# Designing an antibody Fv against a CRM domain-containing protein

The target was a CRM domain-containing protein from Acidobacteriota.

Target sequence: MLTPRQRQHLKAKAHPLKANVHIGKAGLTDALAQELDVMLESLELMKLRLNQNTPEDEASAVEALTAKVPGLEVVRVLGHTVLVFRASRNKPTAYPLP

Starting Fv, with heavy (HC) and light (LC) chains each numbered sequentially: VH: QVQLQESGPGLVKPSETLSLTCTVSGFSISDHLWHWVRQAPGKGLEWLGVISVGESNSYNTPFTSRLTISVDTSKNQFSLKLSSVTAADTAVYYCAREVFMVLDHWGQGTLVTVSS VL: EIVLTQSPDFQSVTPKEKVTITCRASQSVLIFLHWYQQKPDQSPKLLIKHASRLESGIPSRFSGSGSGTDFTLTINSLEAEDAATYYCQQNFSYPLTFGQGTKLEIK

All structures and outcomes described here were predicted by computation and have not been verified by measurement.

## LC L30W

In our computational screen, LC L30W was predicted to weaken binding relative to the starting design, our first baseline. This CDR-L1 leucine only grazed S42 and L43 on a target helix. Tryptophan may have been too bulky there, but the mutant could not be placed reliably on the target, so its contacts were unknown.

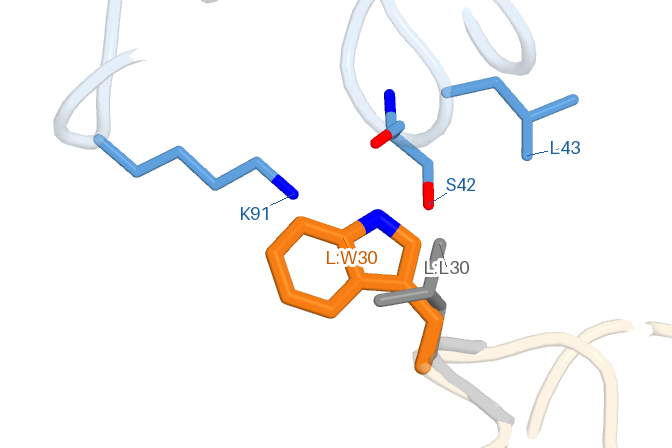
LC L30W overlaid on the baseline pose near target S42, L43 and K91, with the old side chain gray, the new one orange and target residues blue. The close-ups each come from a single predicted structure, whose polar contacts are dashed; the text goes by what most predictions agree on, which may be fewer bonds.

## LC L30I

In this binder, LC L30I reduced predicted binding. The light contact with target S42 and L43 again gave way to an uncertain pose. Isoleucine matches leucine in size but branches closer to the backbone, which suggested that shape mattered here as well as bulk.

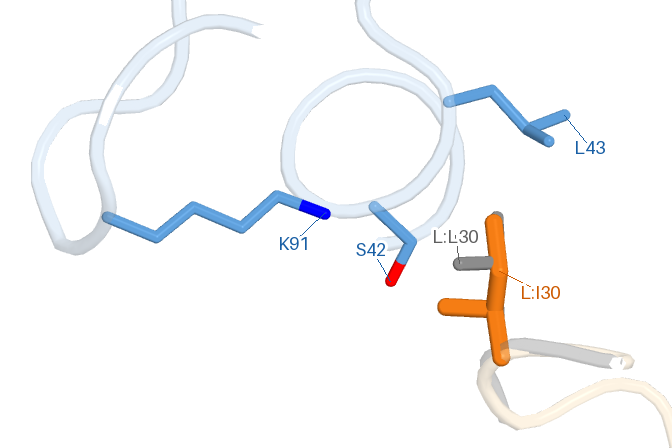
LC L30I beside target S42, L43 and K91.

## HC D31Y/G54Q/S58Q

With HC D31Y/G54Q/S58Q, the binder likely ranked below the baseline. HC D31 in CDR-H1 had brushed target H22, G24, K25 and N51, while HC G54 and S58 in CDR-H2 lay just within reach of target R49 and K18, respectively. All three residues grew, and no dependable complex emerged to show which edit was responsible.

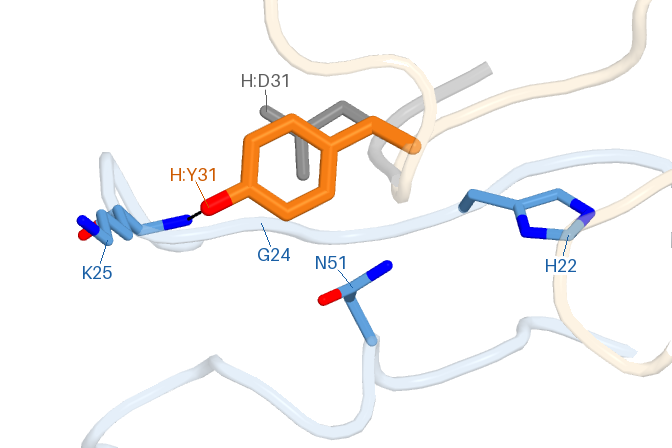
HC D31Y beside target H22, G24, K25 and N51.

## HC S28R/V53Q with LC F32Y

On this prediction, HC S28R/V53Q with LC F32Y would make binding weaker. HC S28 had no consistent partner, HC V53 skimmed target H22 and R49, and LC F32 rested against target S42 and L43. The mutant's pose was unresolved. Burying a tyrosine hydroxyl against the helix could have been costly, though that edit was not tested alone.

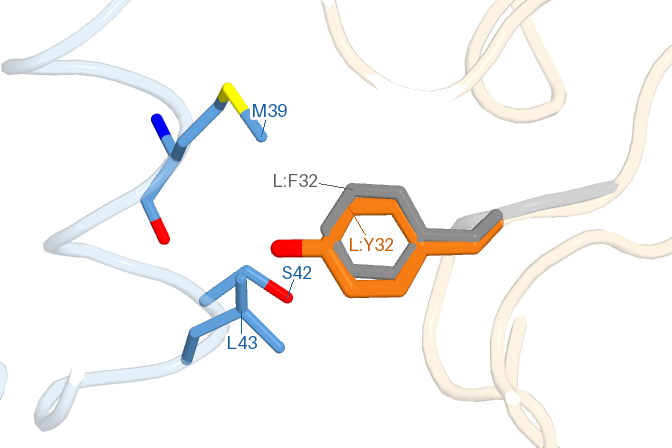
LC F32Y overlaid on the baseline pose near target M39, S42 and L43.

## HC F100W

Our screen predicted that HC F100W would weaken binding. In CDR-H3, HC F100 had packed against the target's helical residues L32, E35 and M39. Tryptophan gave no trustworthy pose, plausibly because its double ring needed more room than the site offered.

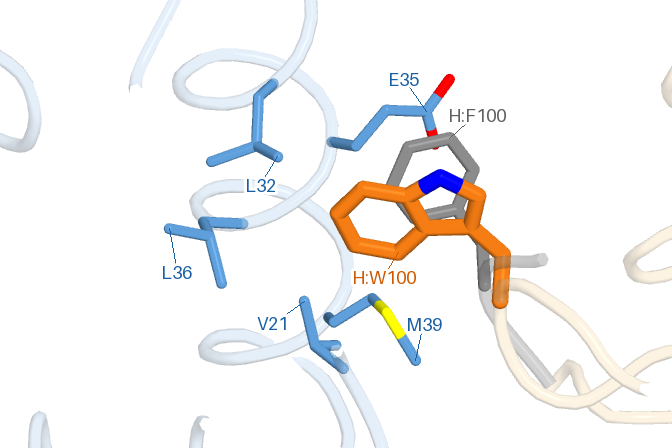
HC F100W among target V21, L32, E35, L36 and M39.

## HC L33H with LC L30Q/I31N

In this binder, HC L33H with LC L30Q/I31N lowered the expected affinity. HC L33 had leaned on target H22 and LC I31 on target S42, with LC L30 at the fringe. Three hydrophobic side chains became polar together, perhaps giving up packing without gaining hydrogen bonds. No clear pose resulted, and the starting design remained the baseline.

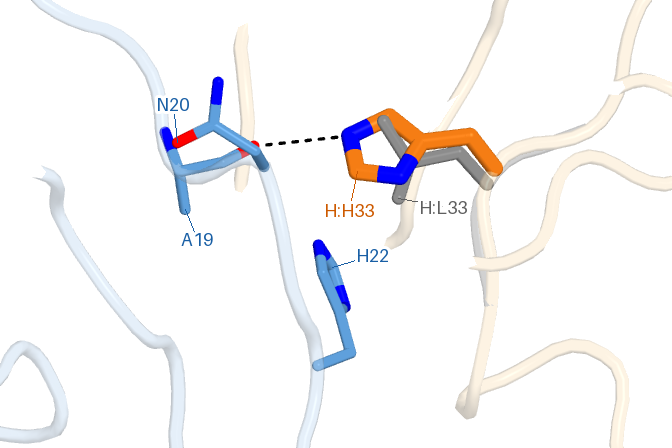
HC L33H beside target A19, N20 and H22.

## HC F100L

With HC F100L, the binder likely ranked above the baseline. Leucine kept the contacts with target E35 and M39 but exchanged target L32 for V21 on a strand. Elsewhere, HC D31 gained a hydrogen bond to target N53, and LC L30 settled against target L43. Taken with the tryptophan result, this suggested that a smaller hydrophobic side chain let the Fv sit more snugly. HC F100L was carried forward.

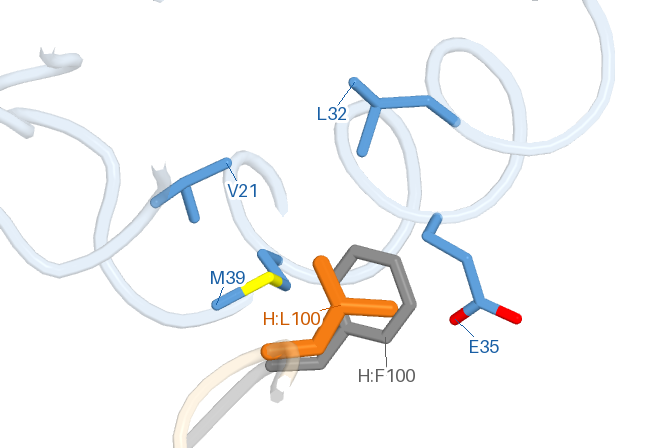
HC F100L among target V21, L32, E35 and M39.

## HC D31Y/S52Y with LC L30S

On this prediction, HC D31Y/S52Y with LC L30S would make binding much weaker than in the new baseline. The edits removed both side chains that had just gained contacts, with target N53 and L43, and put a large ring where HC S52 had grazed target H22. Any of these could have hurt, and the pose was too uncertain to separate them.

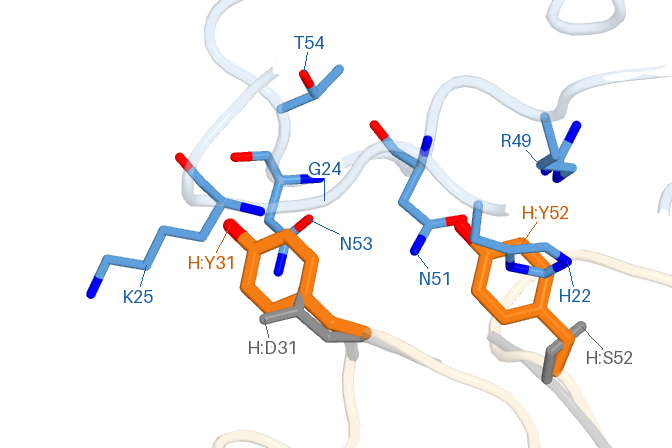
HC D31Y/S52Y overlaid on the baseline pose near target H22, G24, K25, R49, N51, N53 and T54.

## HC L33F with LC F32L/R53M

In our screen, HC L33F with LC F32L/R53M was predicted to weaken binding sharply. HC L33 had packed against target H22 and LC F32 against target L43, while LC R53 in CDR-L2 formed a salt bridge with target E35. The mutant had no reliable placement. Neutral methionine could not supply that bridge, although the two packing changes may also have contributed.

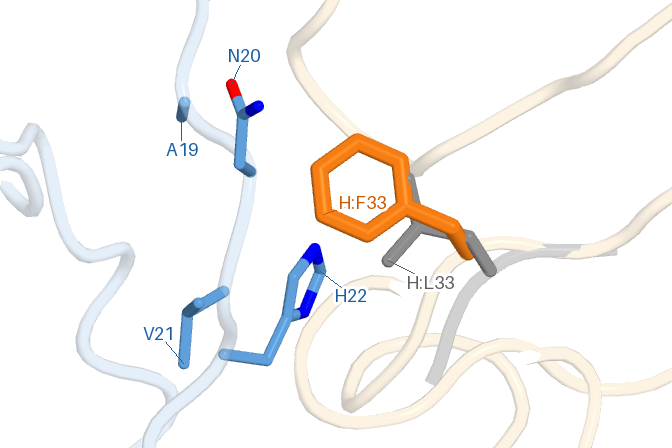
HC L33F beside target A19, N20, V21 and H22.

## LC L30K

In this binder, LC L30K greatly reduced predicted binding. A charged side chain replaced the leucine lying against hydrophobic target L43, and no convincing complex remained. Tryptophan, isoleucine and lysine had now each lost as single edits, suggesting a preference for both leucine's shape and its nonpolar surface.

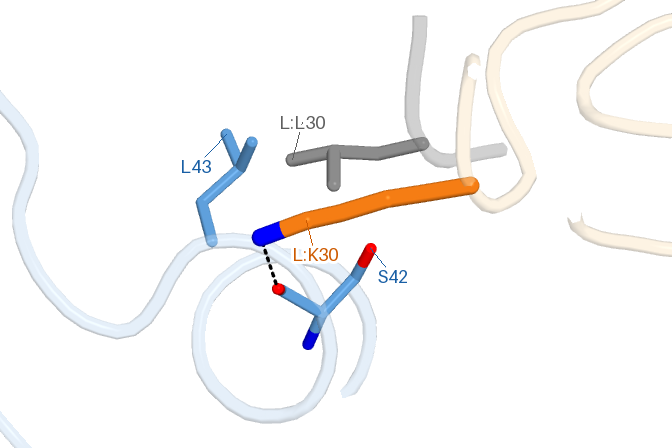
LC L30K beside target S42 and L43.

## HC L33K/S52D/G54Y

With HC L33K/S52D/G54Y, the binder likely ranked far above the baseline. HC K33 traded leucine's packing on target H22 for a hydrogen bond to the backbone of target A19. HC D52 hydrogen-bonded to target H22, which serine had hardly reached. HC Y54 packed against target H22 and R49, where glycine had made a backbone hydrogen bond to R49.

Nearby, HC E55 gained packing on target K18 and a hydrogen bond to the backbone of target A19, while HC S30 lost its backbone bond to target N51. This polar surface appeared to suit well-placed hydrogen-bonding groups beside an aromatic ring. No edit could be credited alone, and all three joined the baseline.

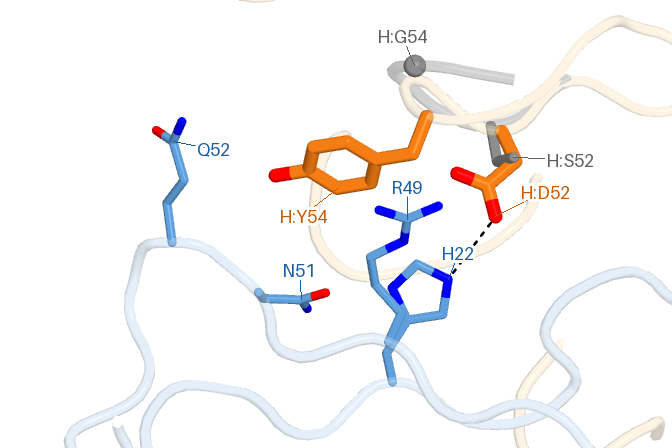
HC S52D/G54Y near target H22, R49, N51 and Q52, with the previous binder overlaid on the new pose.

## HC H32K/D52L/Y54Q

On this prediction, HC H32K/D52L/Y54Q would make binding far weaker. Leucine could not reproduce the hydrogen bond from HC D52 to target H22, and glutamine lacked the ring that had covered target H22 and R49. HC H32, only marginally in contact with target H22, became positively charged. The pose was indeterminate, but disruption around that target histidine was a reasonable explanation.

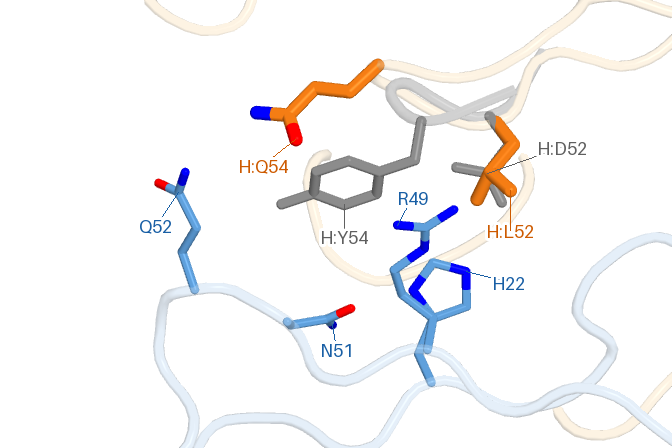
HC D52L/Y54Q overlaid on the baseline pose near target H22, R49, N51 and Q52.

## HC S58Q with LC I31H/R53K

In our screen, HC S58Q with LC I31H/R53K was predicted to weaken binding substantially. HC Q58 still only brushed target K18, LC H31 replaced packing on target S42 with a hydrogen bond, and LC K53 kept the salt bridge to target E35. HC S30 regained its bond to target N51, and HC E55 and LC L30 added packing on target A19 and S42, respectively. These contacts did not explain the loss.

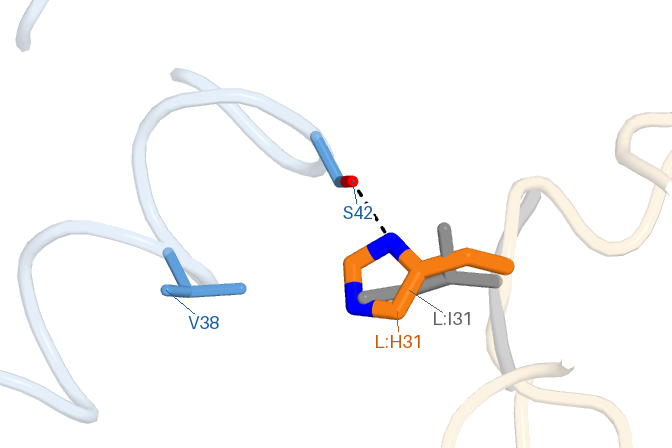
LC I31H beside target V38 and S42.

## HC D31S/K33Q/Y54W

In this binder, HC D31S/K33Q/Y54W cut the computed affinity steeply. HC S31 kept a hydrogen bond to target N51 but lost the one to N53. HC Q33 still bonded to the backbone of target A19 and added a bond to target H22, while HC W54 stayed on target R49 but exchanged H22 for Q52.

HC H32 also engaged target H22, whereas HC E55 let go of target K18 and A19. The new contacts apparently did not repay those surrendered, and the baseline stood.

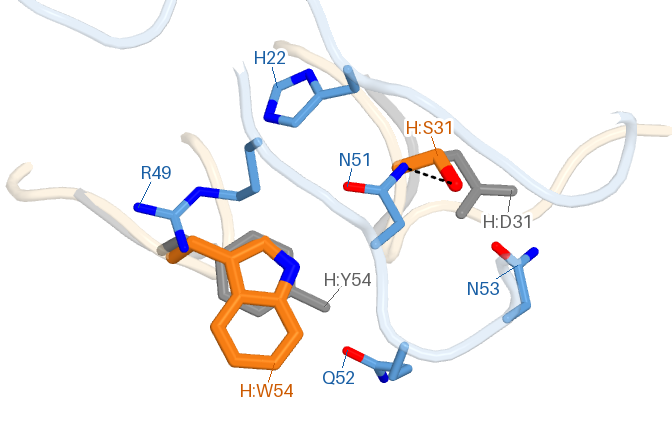
HC D31S/Y54W near target H22, R49, N51, Q52 and N53.

## LC F32T

With LC F32T, the binder likely ranked far below the baseline. The phenyl ring had lain across target S42 and L43, and without it no pose could be assigned with confidence. Threonine, short and partly polar, probably could not cover the same stretch of helix.

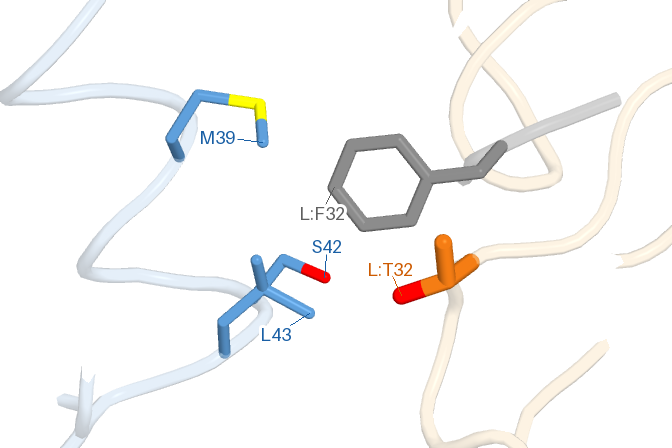
LC F32T beside target M39, S42 and L43.

## HC S58D with LC E55L/F92L

On this prediction, HC S58D with LC E55L/F92L would make binding stronger. HC D58 turned a glancing contact with target K18 into a salt bridge. LC position 55 had no steady target partner before or after, but framework residue LC K49 gained a salt bridge to target E35, perhaps freed by the removal of a competing negative charge. In CDR-L3, LC L92 retained little of phenylalanine's packing on target L43.

Better charge pairing may have outweighed that loss, although the edits were not separated. All three were carried forward.

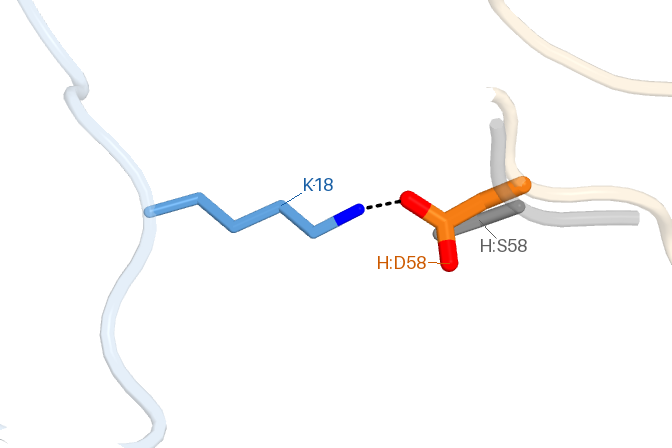
HC S58D beside target K18.

## LC F32L

Our screen predicted that LC F32L would weaken binding severely. In this baseline, LC F32 spanned target M39, S42 and L43, whereas leucine packed only against L43. Hydrophobicity alone therefore seemed insufficient without the breadth of the ring, and phenylalanine was retained.

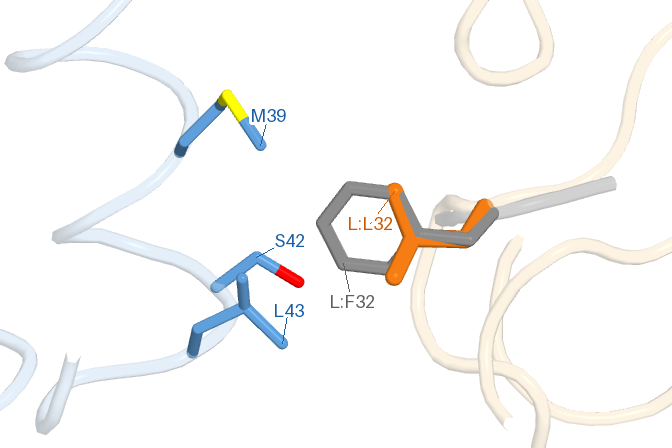
LC F32L beside target M39, S42 and L43.

## The final design

The best design combined HC L33K/S52D/G54Y/S58D/F100L with LC E55L/F92L. It was predicted to bind far better than the starting Fv, and its interface was modelled with confidence.

Final sequence: VH: QVQLQESGPGLVKPSETLSLTCTVSGFSISDHKWHWVRQAPGKGLEWLGVIDVYESNDYNTPFTSRLTISVDTSKNQFSLKLSSVTAADTAVYYCAREVLMVLDHWGQGTLVTVSS VL: EIVLTQSPDFQSVTPKEKVTITCRASQSVLIFLHWYQQKPDQSPKLLIKHASRLLSGIPSRFSGSGSGTDFTLTINSLEAEDAATYYCQQNLSYPLTFGQGTKLEIK

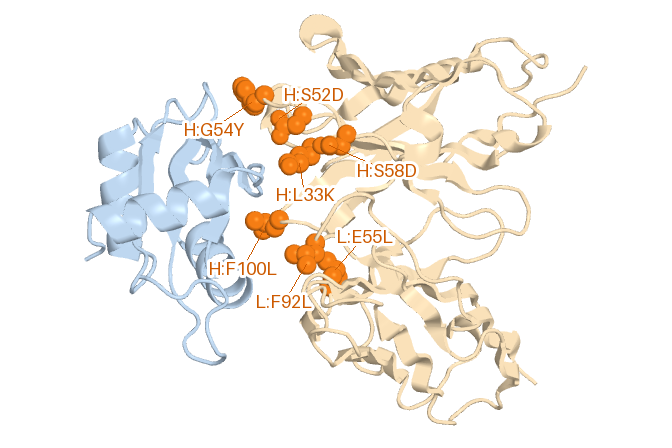
The whole final complex, with the target pale blue, the binder pale orange and side chains that differ from the start shown as orange spheres.

## What this target wanted from a binder

Along the target helix, the predictions favored hydrophobic side chains of particular shapes. Leucine was preferred to either aromatic at HC position 100, against target V21, E35 and M39, with HC M101 alongside on target N20 and M39. LC F32 supplied a broad ring over target M39, S42 and L43, supported by LC L30 and I31. Single edits gave direct evidence for HC L100, LC L30 and LC F32.

On the target's strands and loops, the favored design used polar contacts: HC D31 to target N51 and N53, HC K33 and E55 to the backbone of target A19, and HC D52 to target H22, with the HC Y54 ring against target H22 and R49. It also paired charges, HC D58 with target K18 and LC K49 and R53 with target E35. These preferences rested on combined edits and modelled contacts, so each was less certain individually.

The predictions argued against enlarging HC position 100, replacing LC L30 or F32, and dismantling the arrangement around target H22. They also warned against assuming that a conservative replacement was harmless, or that added contacts meant a better design.